Designing a minibinder against an MqsA family antitoxin

The target is a type II TA system antitoxin of the MqsA family, from Peptostreptococcaceae.

Target sequence: MSIEKRKIYCSKCNENVEYLIINEVKEEYKNVIVNVEQNIGICSQCKERLYVTELEEANLDRLYTKYRELTGIVSPKDIIEFREKYNISQRELVAILDWGKMTINRYERGSLPNQSHSEILKLIISNENYFREKVKDAYKMGRITEKIYNLNKS

Starting binder, our first template: MTPSEFAKKFQKLINEAIKEGNEELLEKIRNLGDIEEIAEALKNASEKELEKIAQEIFKKLDPELFMELIELLKQ

Co-folded model of the target and the binder:
């Protein structure tokens, strides 16, 4: 079974065009040598780079996977496993940490945390006493219910 | 997701961010230009125009912002 290429709007040609796929290597990202493959769509007529959503998603997945591996940024898997270990939801975790409502959701779907958030997440994952203190503080400040506090106070 | 689908979901995302006061997201997309002007352009766009707008948005995205927007729009 073959997959037919769809036409993509090219701003330079001002029309929908067929596109070609070029394989490239992205050597560096945020001052880290990553050397990851990228599949780049280009206009078949004028060779202008086109952003093909499917290609860009795969390119970013490869980039972020490698970047996390090289830098130690906490991974979505690490966060998911942590929440499952303590049986808490994404909303409960952001409440414990006093973070934005969607922050853990974004990280679990592949967004890169900033350095501060990554270090906090790595610390709660590796240090149970630190996590327990965060839960305790969240309860004292009224951010979580007594039910959640008792489940995670142990 | 097609560029047209992206543009429609992007409009919804912008409108919700404005309504909810999501300053972190709004600041990250400020480099795309005037957010309210972009929202109005998307609101009135034909399907063909949405595809043009989506390609212009893709040209301005950095990898981090692109990943965040795509993941948010898949919800």
């Amino acid at each position: 079974m073959s997959i037919e290429k769809r036409k993509i709007y090219c701003s330079k040609c001002n029309e929908n065009v067929e596109y070609l796929i070029i394989n490239e290597v992205k050597e560096e990202y945020k001052n880290v040598i990553v050397n990851v493959e990228q599949n780049i769509g280009i206009c078949s007529q004028c060779k202008e780079r086109l952003y093909v959503t499917e290609l860009e998603e795969a390119n970013l997945d490869r980039l972020y996977t490698k970047y996390r591996e090289l830098t130690g940024i906490v991974s979505p898997k690490d966060i998911i496993e942590f929440r499952e270990k303590y049986n808490i939801s994404q909303r409960e975790l952001v409440a414990i940490l006093d973070w934005g409502k969607m922050t853990i959701n974004r990280y679990e779907r592949g967004s890169l945390p900033n350095q501060s958030h990554s270090e906090i997440l790595k610390l709660i994952i590796s240090n149970e006493n630190y996590f327990r203190e965060k839960v305790k503080d969240a309860y004292k400040m009224g951010r979580i219910t007594e039910k959640i506090y008792n489940l995670n106070k142990s | 997701m097609t560029p047209s689908e992206f543009a429609k979901k992007f409009q919804k995302l912008i409108n919700e961010a404005i309504k909810e006061g999501n300053e972190e997201l709004l600041e990250k997309i400020r480099n795309l230009g005037d957010i309210e002007e972009i929202a109005e352009a998307l609101k009135n766009a034909s399907e063909k125009e949405l595809e043009k707008i989506a390609q212009e948005i893709f040209k301005k995205l950095d990898p981090e912002l692109f990943m965040e927007l795509i993941e948010l729009l898949k919800q």

Every structure and outcome here is a computer prediction, and none has been confirmed by experiment.

What happens when p.Gln55Glu puts a negative charge on helix 4 of the binder?

Prediction: The change is computed to be unfavorable. Gln55 hydrogen-bonds to the backbone of target Tyr51, whereas the glutamate design cannot be placed reliably. Glutamate lacks the amide's hydrogen-bond donor, and its charge may suit this spot poorly.

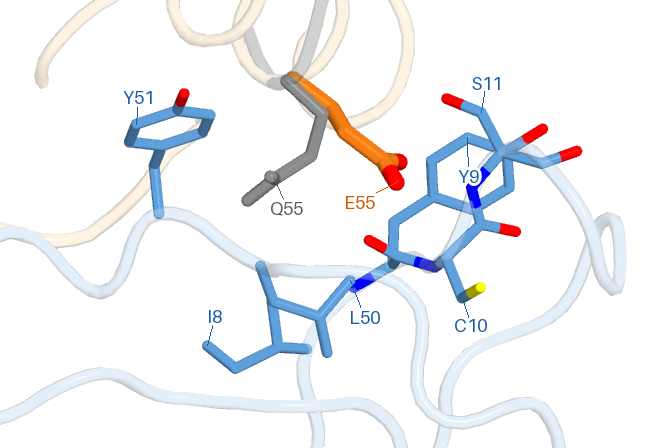
Binder p.Gln55Glu by target Tyr9 and Tyr51, with the old side chain gray, the new one orange and target residues blue. These views use one predicted model apiece and draw its polar contacts as dashes; the discussion ignores those that don't recur across predictions.

How does p.Glu51Leu, a hydrophobic change one turn earlier, fare?

Prediction: It is about neutral, so the template stays. Glu51 rests against target Tyr9, which leucine only grazes. The binder shifts, and its Leu61 replaces its Phe58 against target Tyr51, perhaps an even trade.

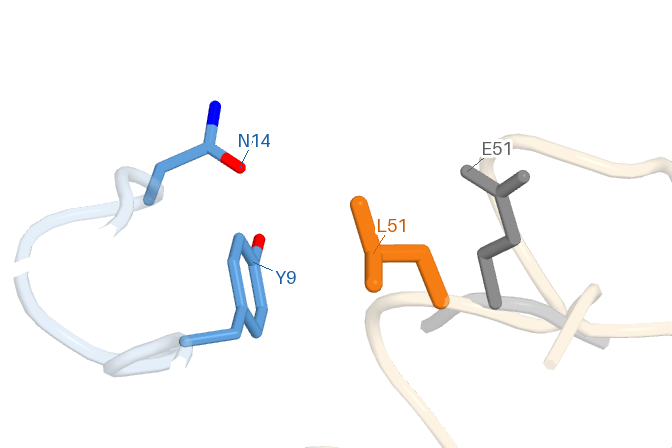
Binder p.Glu51Leu near target Tyr9 and Asn14.

And if p.Glu51Arg reverses the charge there?

Prediction: The modelled interface holds level, and Glu51 stays. Arginine also just brushes target Tyr9 as the binder shifts, so this position seems to demand no particular charge.

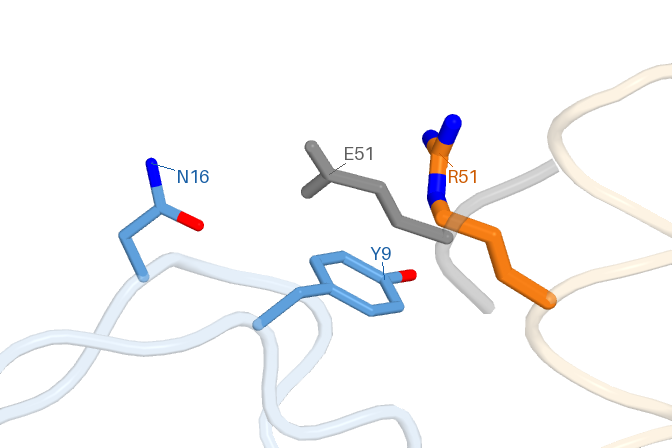
Binder p.Glu51Arg near target Tyr9 and Asn16.

What about p.Met1Asn at the N-terminus together with p.Phe58Trp in helix 4?

Prediction: The modelled interface deteriorates. In the template, the Met1 backbone hydrogen-bonds to target Thr53 and Phe58 lies against target Tyr51; the new design has no dependable placement. The larger ring may crowd the site, but either change could be responsible.

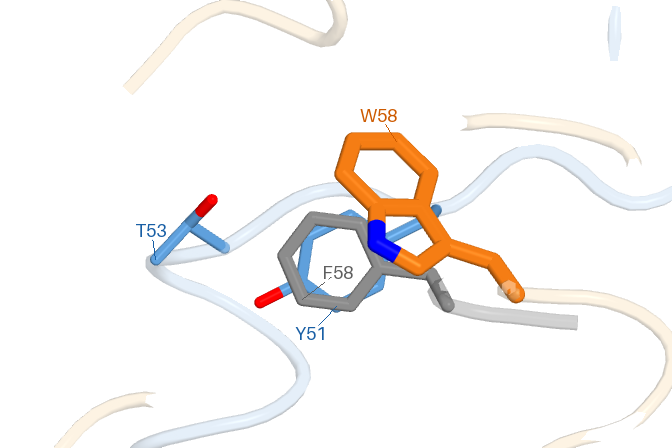
Binder p.Phe58Trp beside target Tyr51 and Thr53.

Does p.Lys52Arg, exchanging one positive side chain for another in helix 4, matter?

Prediction: It is computed to be unfavorable. Lys52 leans on target Tyr9, and with arginine the binder's position becomes uncertain. The contacts do not explain why.

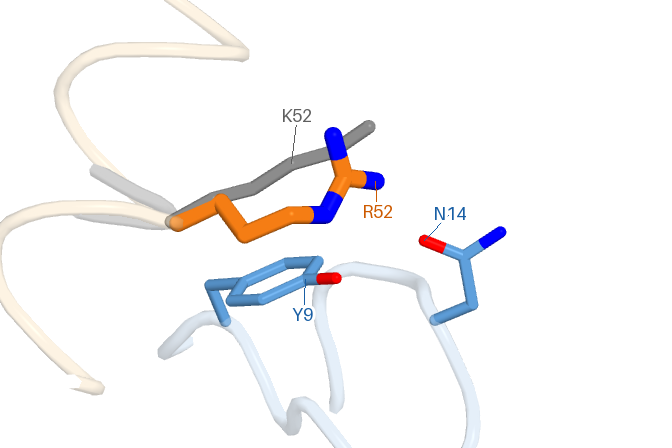
Binder p.Lys52Arg with target Tyr9 and Asn14.

What does p.Glu71Asn do in helix 5?

Prediction: The modelled interface improves, and this design becomes the template. Asparagine gives up a salt bridge to target Arg109 but keeps the backbone hydrogen bond and packing there, and adds a hydrogen bond to target Ser111. Binder Pro3 also meets target Ile8. A short, neutral amide may fit this site more comfortably.

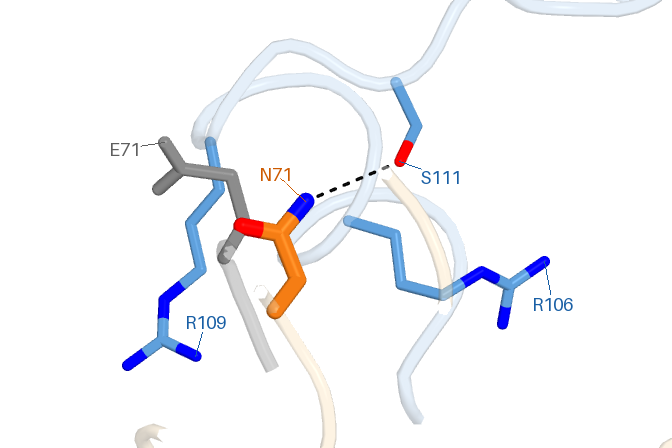
Binder p.Glu71Asn among target Arg106, Arg109 and Ser111.

How does the start of helix 5 take p.Pro63Ile?

Prediction: The change is computed to be unfavorable. Pro63 nestles against target Tyr29 and Leu63, with a backbone hydrogen bond to target Tyr64. Isoleucine yields no trustworthy arrangement, suggesting that proline's compact, rigid ring shapes this corner.

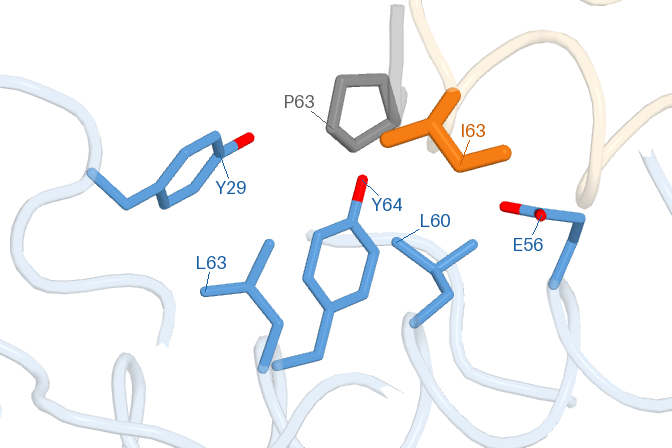
Binder p.Pro63Ile with target Tyr29, Leu63 and Tyr64.

What follows from shortening a helix 4 side chain with p.Lys48Thr?

Prediction: The computed effect is negligible, and Lys48 stays. Threonine still contacts target Tyr9 but loses lysine's hydrogen bond to target Asn14. The bond from binder Asn71 to target Ser111 also goes, so neither appears essential.

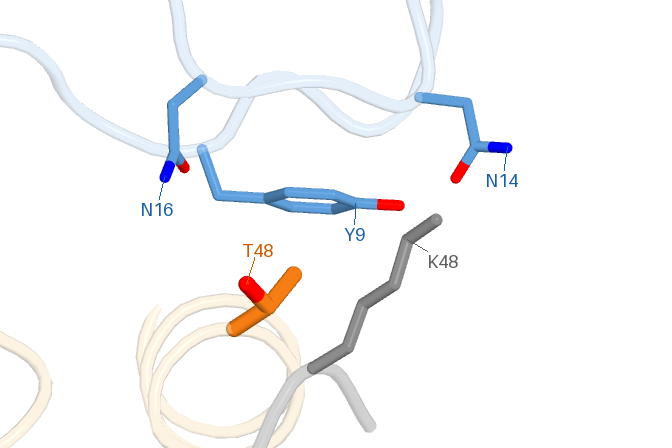
Binder p.Lys48Thr near target Tyr9, Asn14 and Asn16.

What if p.Met67His in helix 5 accompanies p.Gln75Asn at the C-terminus?

Prediction: The modelled interface deteriorates, with no reliable placement. Met67 lies among target Leu60, Tyr64, Gly110 and Ser111, while binder Gln75 only skims target Met102 and Arg109. A stiff ring might fit less well than flexible methionine, though the two changes cannot be separated.

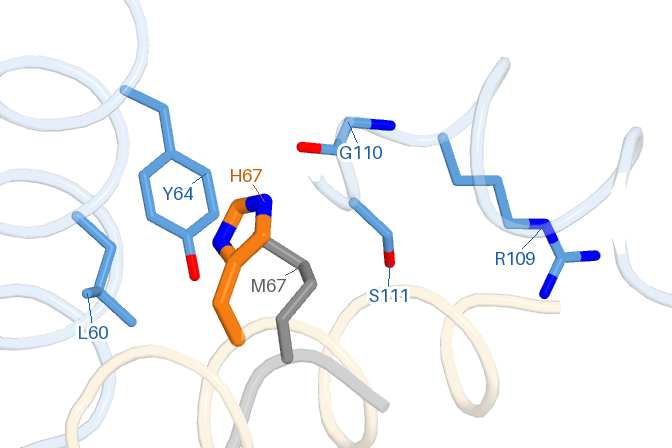
Binder p.Met67His among target Leu60, Tyr64 and Ser111.

How does p.Asn71Lys fare in helix 5?

Prediction: Lysine is computed to be unfavorable. Asn71 hydrogen-bonds to target Arg109 and Ser111, whereas the new design's docking is doubtful. A long, positive side chain is plausibly repelled by target Arg106 and Arg109.

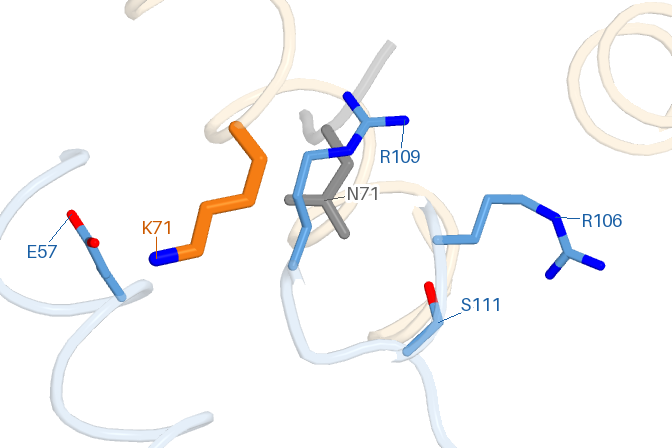
Binder p.Asn71Lys with target Arg106, Arg109 and Ser111.

What does a branched hydrophobic residue, p.Gln55Ile, do in helix 4?

Prediction: The computed result is about even, and Gln55 stays. Glutamine packs against target Tyr51 and bonds to its backbone; isoleucine makes no lasting contact. The binder sits differently, however, so this does not show that isoleucine suits the original arrangement.

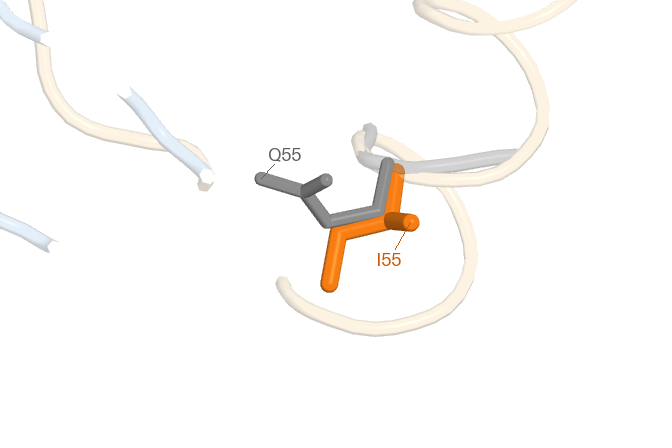
Binder p.Gln55Ile, with no target residue near enough to draw.

What comes of combining p.Phe58Met in helix 4 with p.Glu68Arg in helix 5?

Prediction: The modelled interface neither improves nor deteriorates, and neither change is kept. Met58 retains target Tyr51 and adds target Glu56. Arg68 trades a salt bridge with target Arg106 for packing against it, despite their like charges. Either that bridge matters little or the effects offset each other.

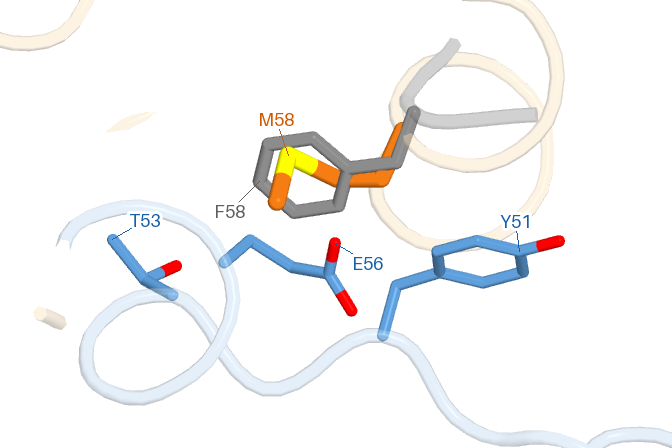
Binder p.Phe58Met beside target Tyr51, Thr53 and Glu56.

And p.Lys52Arg again, now with p.Phe66Tyr in helix 5?

Prediction: The pair is computed to be about neutral, so the template stands. Arg52 loosens the contact with target Tyr9. Tyr66 keeps target Glu56 and Glu57, leaves target Leu60 and hydrogen-bonds to the backbone of target Thr53. Tyrosine may offset arginine's earlier cost, although the template has changed since.

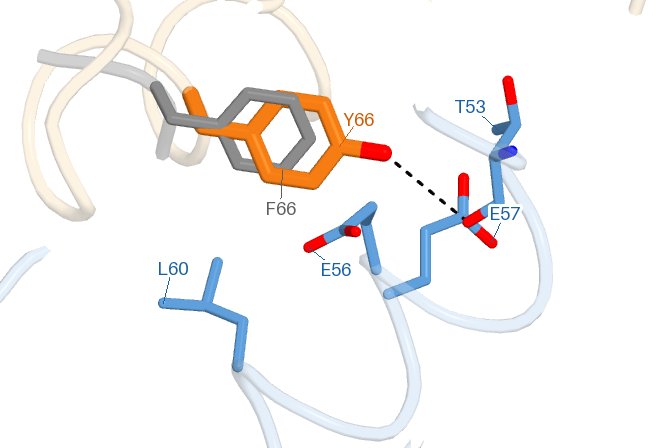
Binder p.Phe66Tyr with target Thr53, Glu56, Glu57 and Leu60.

What does p.Pro3Asn do in helix 1?

Prediction: The modelled interface improves greatly, giving a new template. Proline simply rests on target Ile8, whereas asparagine hydrogen-bonds to the backbones of target Tyr51 and Thr53 and to the Thr53 side chain. Binder Phe58 also gains target Glu56. An amide both donates and accepts hydrogen bonds, which probably suits this exposed backbone.

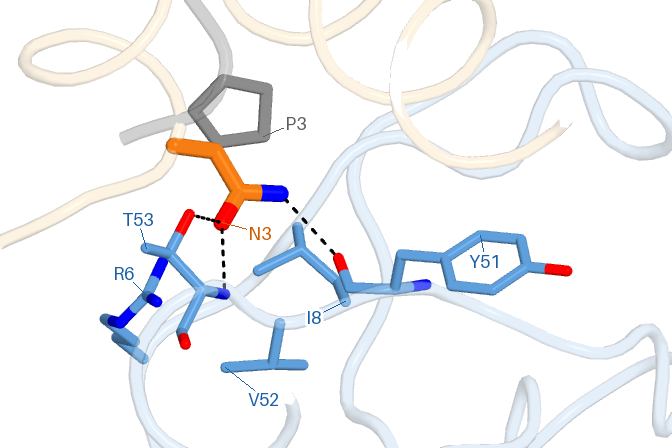
Binder p.Pro3Asn with target Ile8, Tyr51 and Thr53.

What if p.Glu64Gln removes a charge from helix 5?

Prediction: This is computed to be unfavorable. Glu64 forms a salt bridge with target Lys30 and hydrogen-bonds to target Tyr29 and, through its backbone, Tyr64. Glutamine has only a hydrogen bond to Lys30, and binder Pro63 loses contacts too. The charge likely anchors this end of the helix.

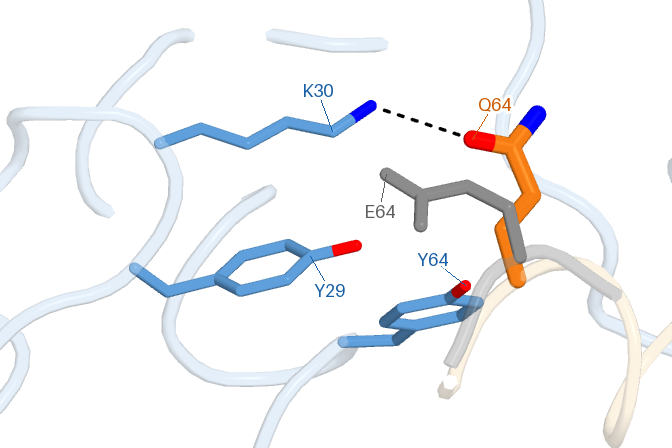
Binder p.Glu64Gln by target Tyr29, Lys30 and Tyr64.

How about p.Ile29Leu in helix 2 with p.Asp62Pro in the loop before helix 5?

Prediction: The modelled interface deteriorates. Neither position steadily touches the target before or after, yet binder Pro63 loses its hold on target Tyr29 and Tyr64. An indirect effect, perhaps from a stiffened loop, is plausible, but neither change is isolated.

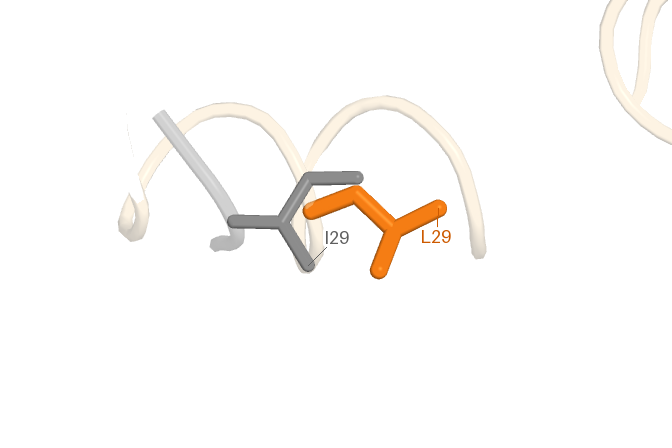
Binder p.Ile29Leu, with no target residue near enough to draw.

What happens when p.Met67Glu adds an acid to helix 5?

Prediction: The modelled interface fares about the same, and Met67 stays. Glutamate keeps target Leu60 and hydrogen-bonds to target Tyr29 and Tyr64, but leaves target Gly110 and Ser111. Binder Lys48 and Phe58 lose some packing, possibly cancelling the gains.

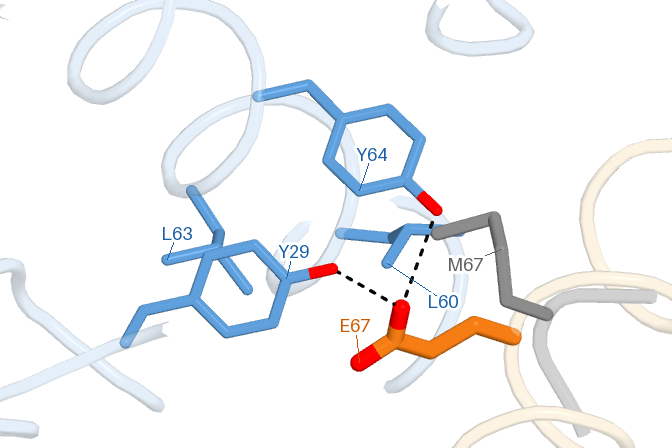
Binder p.Met67Glu among target Tyr29, Leu60 and Tyr64.

And the shorter acid, p.Met67Asp, with p.Ile70Leu in the same helix?

Prediction: The pair is computed to be favorable and enters the template. Asp67 leaves target Leu60 and Gly110, stays against target Tyr64 and Ser111, and hydrogen-bonds to that serine. Leu70 settles against target Glu57, which isoleucine scarcely reaches. The polar bond, the closer packing or both may help.

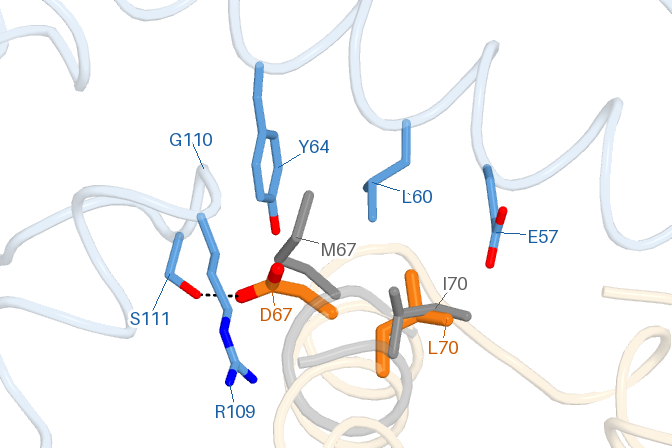
Binder p.Met67Asp and p.Ile70Leu with target Glu57, Tyr64 and Ser111.

This design is the best overall, with a modelled interface far better than at the start. It carries p.Pro3Asn, p.Met67Asp, p.Ile70Leu and p.Glu71Asn: MTNSEFAKKFQKLINEAIKEGNEELLEKIRNLGDIEEIAEALKNASEKELEKIAQEIFKKLDPELFDELLNLLKQ

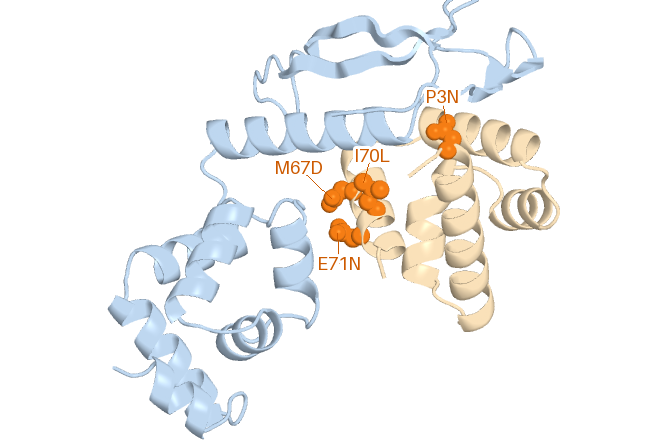
The final complex, with the target pale blue, the binder pale orange and side chains that differ from the start as orange spheres.

What, then, does this target want? The predictions favor, above all, a small amide at binder position 3 to pair with the backbone of target Tyr51 and Thr53. In helix 4, Lys48, Glu51 and Lys52 cover target Tyr9, with some latitude at 48 and 51, while binder Gln55 and Phe58 hold target Tyr51.

In helix 5, they favor proline at 63, an acid at 64 facing target Lys30, and an aromatic ring at 66 against target Glu56 and Glu57. They also favor aspartate at 67 together with leucine at 70, and a short amide at 71 near target Arg109 and Ser111.

They argue against glutamate at 55, isoleucine at 63, glutamine at 64, lysine at 71 and arginine alone at 52. Binder Asn1 with Trp58, His67 with Asn75, and Leu29 with Pro62 are disfavored as pairs.